Exodeoxyribonuclease VII small subunit posed the problem of covering a long, largely nonpolar helical surface while accommodating the charged side chains, amides and loop backbone scattered along it. All structures and binding effects described here were computed, and none was measured.

Target sequence: MKNDKTNEKTIEQMMAELNERIAWFQGDDFNLDEAKQRFTEAQQLAKEIAAALDDMQHDITVLSEDFSA

Starting design, an 84-residue minibinder: MSEEIEKKLKRRKKMLEVLLNLLEVIGAAIEALEKGKDEKKVKKILSEAIKIAQNYIKNADPDDPEKDLEAIKKLIELAKKLKQ

Modelled complex:
């Protein structure tokens, strides 16, 4: 359940959602058409998470250079 | 402080890498089922792969890189089995 973290639905929330989407595949009643669609959606979400992690890495690098601390 | 942020980022990246390898298994399982392969066998392999990834995410030790590699290796092997 996701409700009050709209401003921070970031990597942590997206990771939890990806995990939930993957858990669907353990069910007994998936069909192949739905499985293909859900697989594509999960891949797309994983790509978004990767981009967010890359952004976070870039932000850390910039902060380190700016402060010299 | 910078050390803790980098450690958190590294952990997130490793968790994503494991999940990406699990997605490879899922994709292979879907293709195997489309080709009419043994459903019991395919679902057994898929269930094992999901358990490996979930267990890693739940119990990952950021100071033990051998566990990361072990999980990924197992997932790669399972994907290969599905493609045979």

The binder's first helix ran along the site, and its second lay beside the target loop around G27 and F30. Below, residues belong to the binder unless assigned to the target.

With S2L+M15Q+S47F, the first step, the modelled complex seemed more tightly bound than the starting one. On the second helix, F47 packed against target Q26, which serine had only grazed. L2 reached target L63, while Q15 largely withdrew from target M15. Added nonpolar contact may explain the gain, although no edit was isolated. This design became the running best.

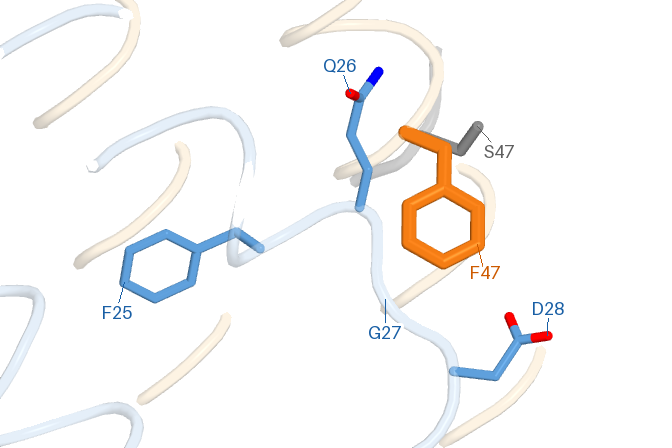
S47F beside target F25, Q26, G27 and D28, with the old side chain gray, the new one orange and target residues blue. Here and below, any dashes link polar atoms that lie close in one sampled model; the discussion ignores those that don't recur across predictions.

For I26F+G27Q+Q54A, predicted binding moved sharply downward. F26 met the same target residues as isoleucine (I22, F25 and F39), and Q27 leaned on target F39. A54 lost a hydrogen bond to target Q26, as did K13 to target Q57. Aromatic crowding or the missing bonds may have been responsible, and the edits were dropped.

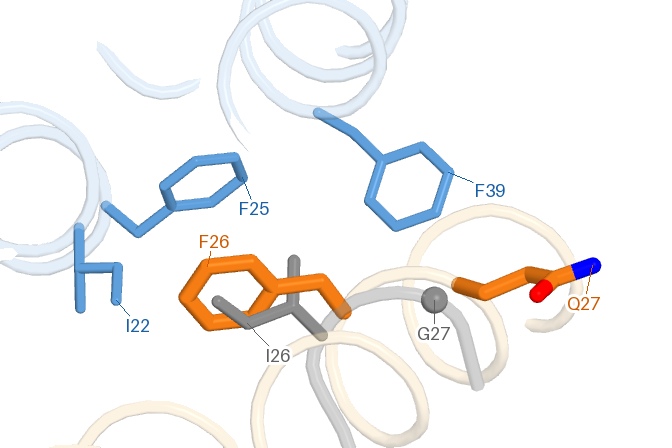
I26F+G27Q with target I22, F25 and F39.

Under I5L+L16Q+L19F, computed affinity held steady. L5 still covered target I60, and F19 extended beyond target L18 to M15, N19 and I22. Q16 hydrogen-bonded to the backbone of target A46 but left target A50. The ring's wider reach may have offset placing an amide in a nonpolar patch. The running best stood.

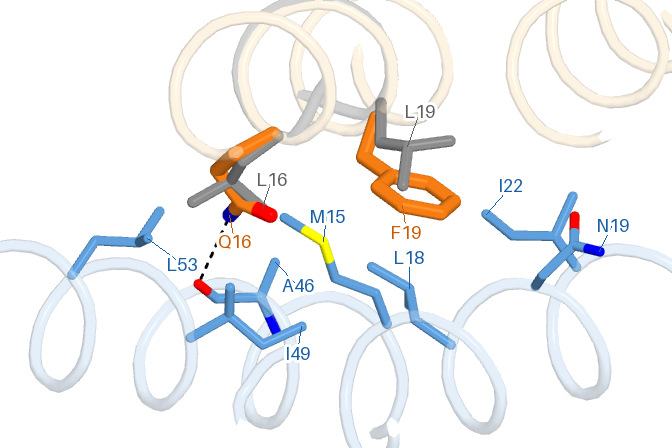
L16Q+L19F among target M15, L18, N19, I22, A46, I49 and L53.

The L22A+K43R+F47N variant's predicted engagement likewise remained steady. A22 and N47 kept only marginal contact with target I22 and Q26, respectively, while arginine moved the hydrogen bond of position 43 from the backbone of target D28 to that of G27. L19 now reached target I22, perhaps compensating for the shortened side chain at 22. The variant was not retained.

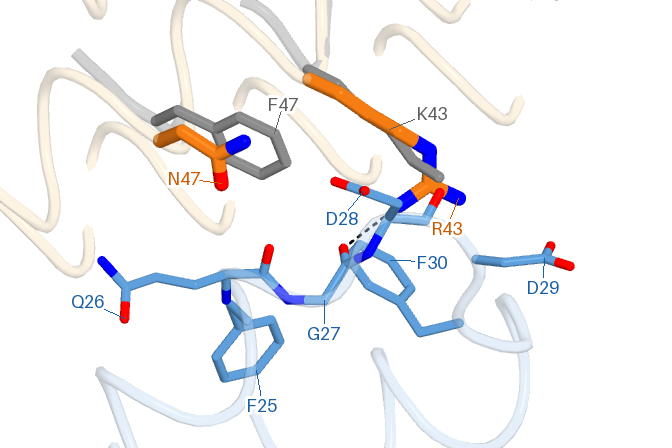
K43R+F47N along target residues F25 to F30.

Binding-wise, the M1S+E6K+K43R variant was predicted to be improved. Position 1 stayed off the interface, while K6 kept contact with target I60 and added a hydrogen bond to target S64. R43 rested on target F30, as lysine had, but bonded to the backbone of target F25 and G27 instead of D28. Arginine's guanidinium group can bridge carbonyls, although its share of the gain was uncertain, since the previous step also contained it. These edits were carried into the new running best.

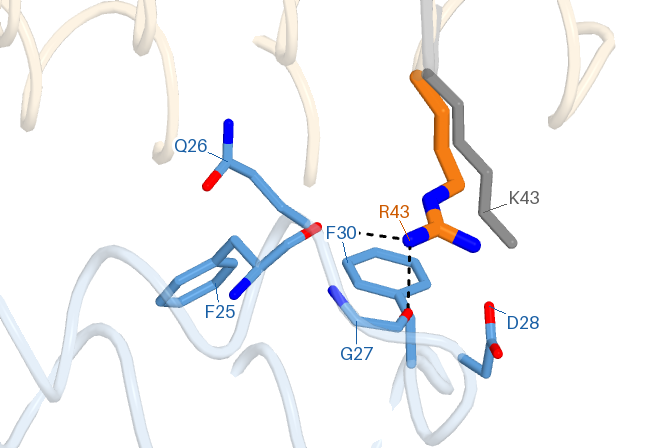
K43R beside target F25, Q26, G27, D28 and F30.

Against that running best, K8R+K51D+I57V was computed to be equivalent. Two previously unengaged positions found partners: R8 formed a salt bridge with target E8, and D51 a hydrogen bond with target Q26. Position 57 still only skimmed target N19. Exposed polar pairs compete with water, which may explain the lack of benefit. None of the edits was kept.

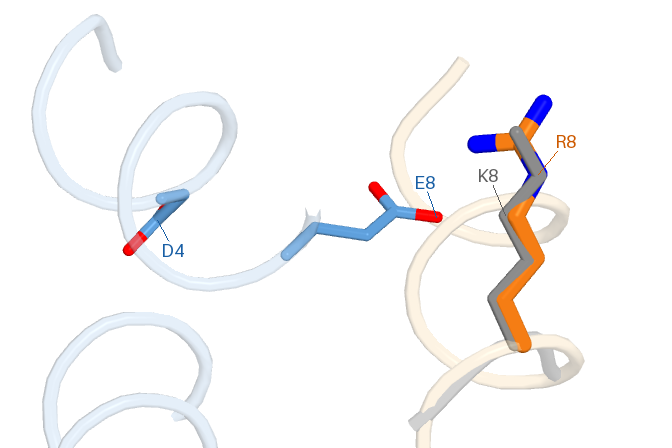
K8R with target D4 and E8.

With K8R+I57V+N59S, the modelled complex seemed just as tightly bound. This time R8 found no lasting partner, suggesting that its salt bridge was easily lost. V57 remained at the fringe of target N19, and position 59 stayed off the interface. The running best was unchanged.

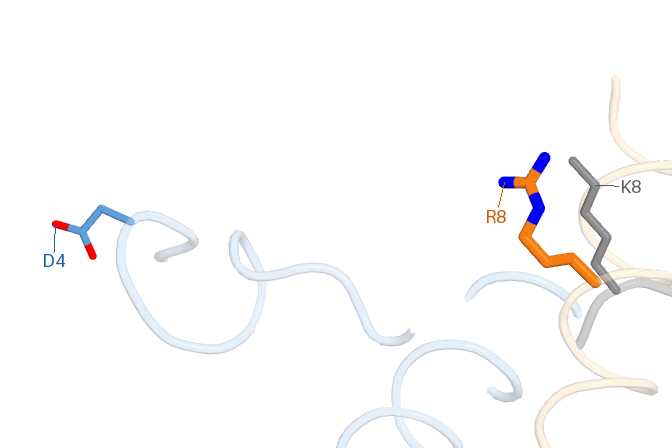
K8R with target D4.

For K8R+K13A+R43V, the direction of predicted binding was downward. R8 paired with target E8 again, but A13 lost most of lysine's contact with target L53, and V43 let go of target F25, G27 and F30. Valine's short side chain cannot donate hydrogen bonds, so release of the loop was a plausible cause. The edits were discarded.

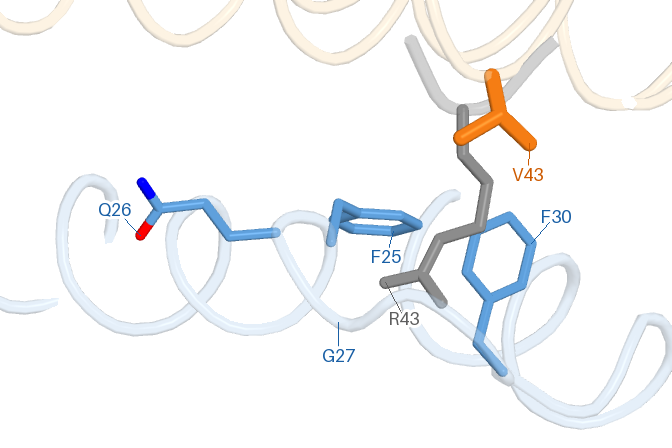
R43V with target F25, Q26, G27 and F30.

Under R12K+G27K+I50H, expected affinity stayed level. K12 preserved contact with target L53 and added a salt bridge to target E12, while K27 lay against target F39, which glycine had scarcely reached. H50 kept target Q26 but exchanged target I22 and F25 for A23. Gains and losses may have cancelled, and the running best remained.

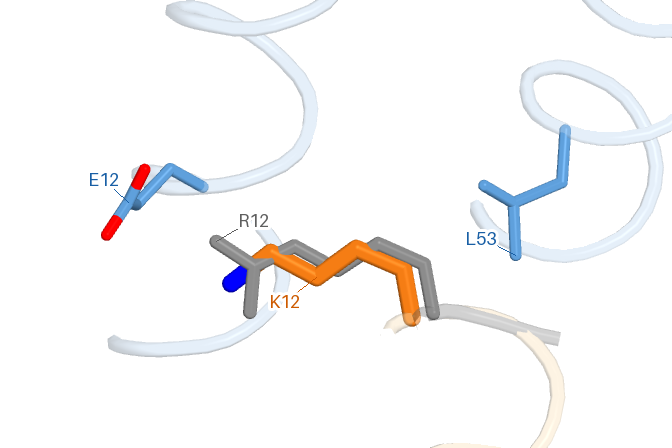
R12K with target E12 and L53.

The I5N+K8R+E34L variant's engagement was also predicted to remain steady. N5 loosened the contact with target I60, and R8 only brushed target E8. L34 stayed on target L32 but gave up the salt bridge to target K36, suggesting that this charge pair was dispensable. The edits were not adopted.

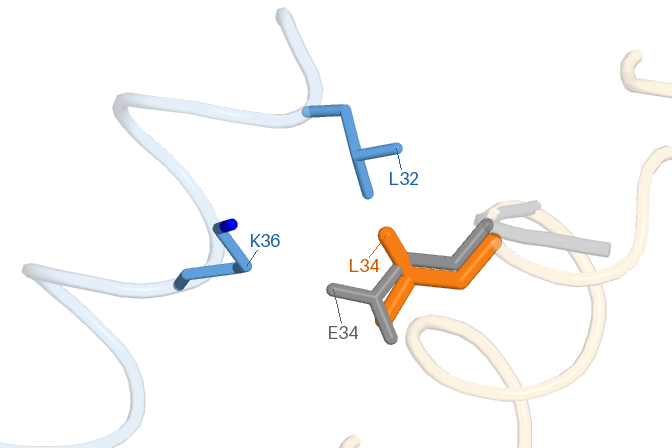
E34L beside target L32 and K36.

In modelled binding, the L2I+L9N+I26E variant was impaired. I2 gained firmer contact with target L63 and F67. N9 hydrogen-bonded to target Q57 but lost target L53, and E26 lost target I22 while remaining against target F25 and F39. Burying an amide and a carboxylate in place of hydrocarbon probably cost more than the new contacts returned. The variant was set aside.

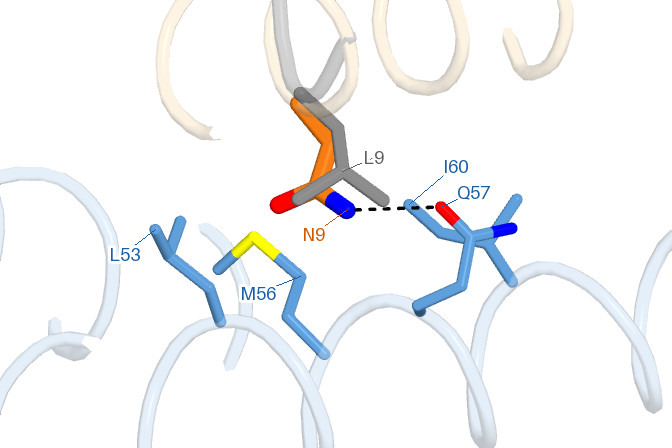
L9N among target L53, M56, Q57 and I60.

Relative to the running best, L16F+L33P+E34R was predicted to bind far worse. F16 retained leucine's partners, but P33 lost target F30 and L32, and R34 replaced the salt bridge to target K36 with a nearby like charge. Helix disruption by proline, repulsion and added bulk could each have contributed. All were dropped.

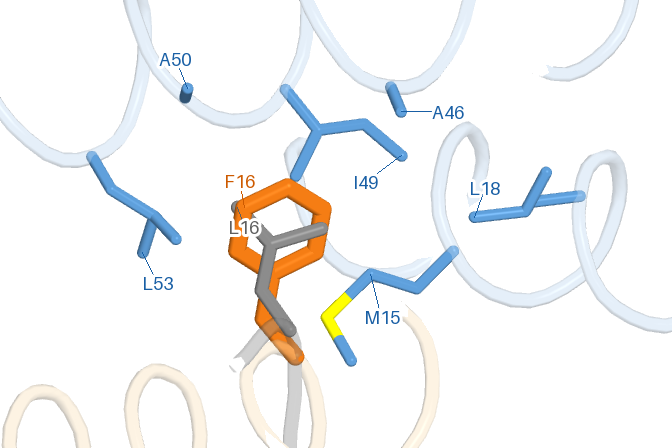
L16F among target M15, L18, A46, I49, A50 and L53.

With L16Y+L19I+L22K, the computed complex seemed much more loosely bound. The old partners remained, while Y16 added a hydrogen bond to the backbone of target A46, I19 reached target M15, and K22 bonded to target N19. These contacts did not explain the decline. However, L9 lost target L53 and L23 lost target A42, as in the F16 variant, so a ring at 16 may have disturbed the fit. A charge against target I22 may also have been costly. The running best stood.

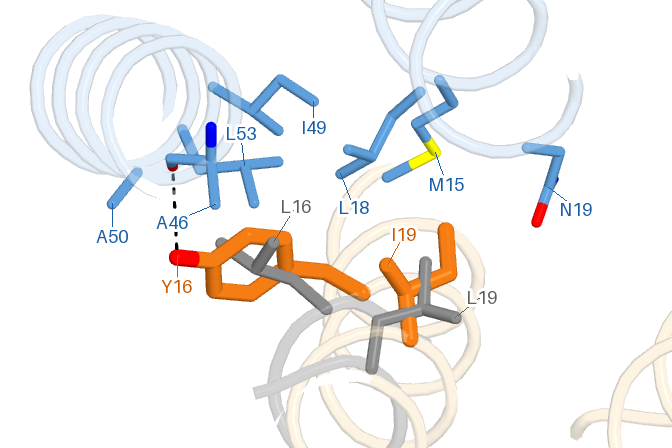
L16Y+L19I with target M15, L18, N19, A46, I49, A50 and L53.

For K13L+L23V+R43Y, predicted binding moved steeply downward. L13 maintained contact with target L53, but the shorter V23 held only target F39, losing A42. Y43 lay on target F30 without arginine's backbone bonds. Lost reach at 23 and lost bonding at 43 were both plausible causes, and the edits were rejected.

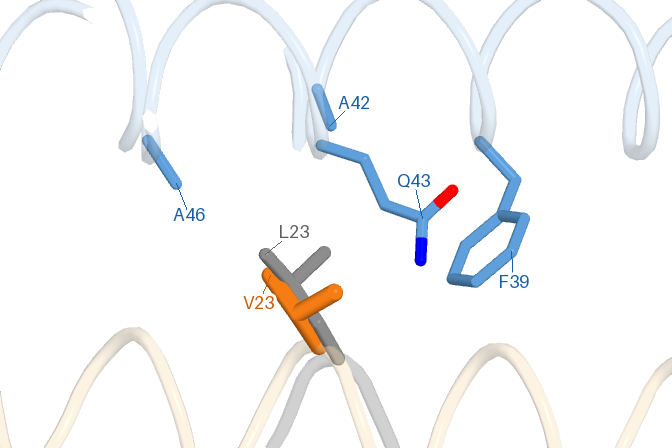
L23V beside target F39, A42, Q43 and A46.

Under L9Y+L19T+R43I, computed affinity went down. Y9 kept leucine's partners and hydrogen-bonded to target Q57, but R12 and K13 came off target L53. T19 set a more polar group against target L18, and I43 touched target F30 without bonding to the backbone. Covering that ring again appeared insufficient, although the other edits confounded the comparison. Nothing was carried forward.

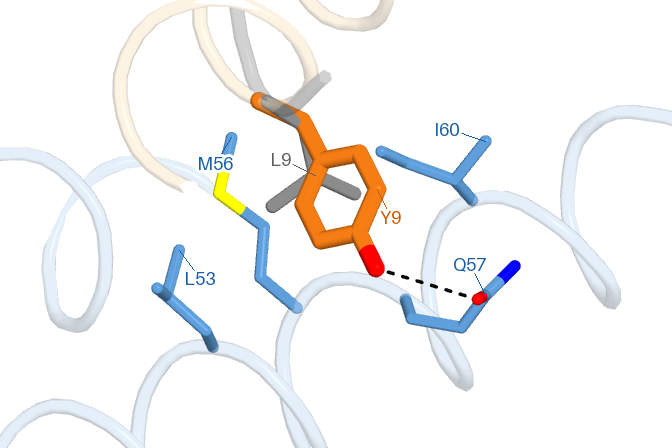
L9Y among target L53, M56, Q57 and I60.

The Q15L+L16Q+F47L variant's engagement was predicted to fade. L15 restored packing with target M15, and L47 stayed against target Q26. Q16 again bonded to the backbone of target A46 and left target A50, while L9 and K13 lost target L53. Without the F19 that had accompanied it earlier, the polar residue at 16 may have gone uncompensated. These edits were dropped.

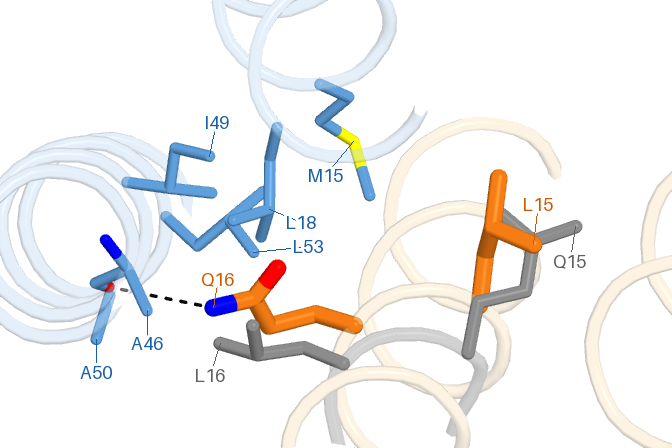
L16Q+Q15L with target M15, L18, A46, I49, A50 and L53.

The best design overall emerged from the fifth step and carried M1S+S2L+E6K+M15Q+K43R+S47F. It was predicted to bind far better than the starting design, with a confidently modelled interface.

Final sequence: SLEEIKKKLKRRKKQLEVLLNLLEVIGAAIEALEKGKDEKKVRKILFEAIKIAQNYIKNADPDDPEKDLEAIKKLIELAKKLKQ

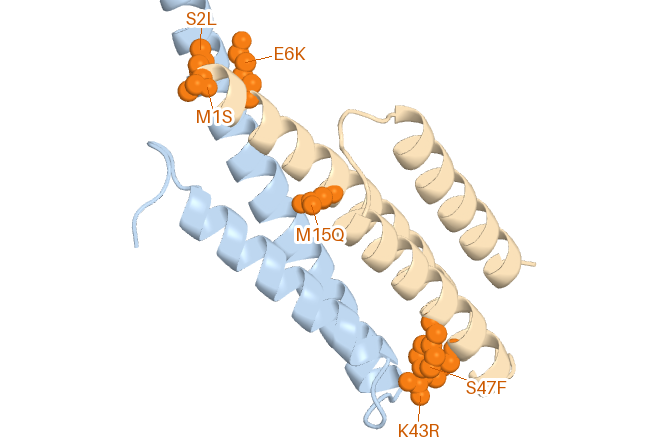
The final complex, with the target pale blue, the binder pale orange and side chains that differ from the start as orange spheres.

Because edits came in groups, preferences at single positions remained inferences. The predictions favored an aliphatic stripe on the binder's first helix: L9 against target L53, M56 and I60; L16 against target A46, I49, A50 and L53; L23, I26 and I30 around target F39; and L33 on target F30 and L32. They also favored arginine at 43, donating hydrogen bonds to the target backbone. K6 and F47 accompanied gains, whereas extra peripheral salt bridges brought no evident benefit. The predictions disfavored variants with aromatic rings at 9, 16 or 26, uncompensated polar groups at those positions, lysine at 22, a shorter side chain at 23, proline at 33 with a positive charge facing target K36, or a residue at 43 that no longer bonded to the loop.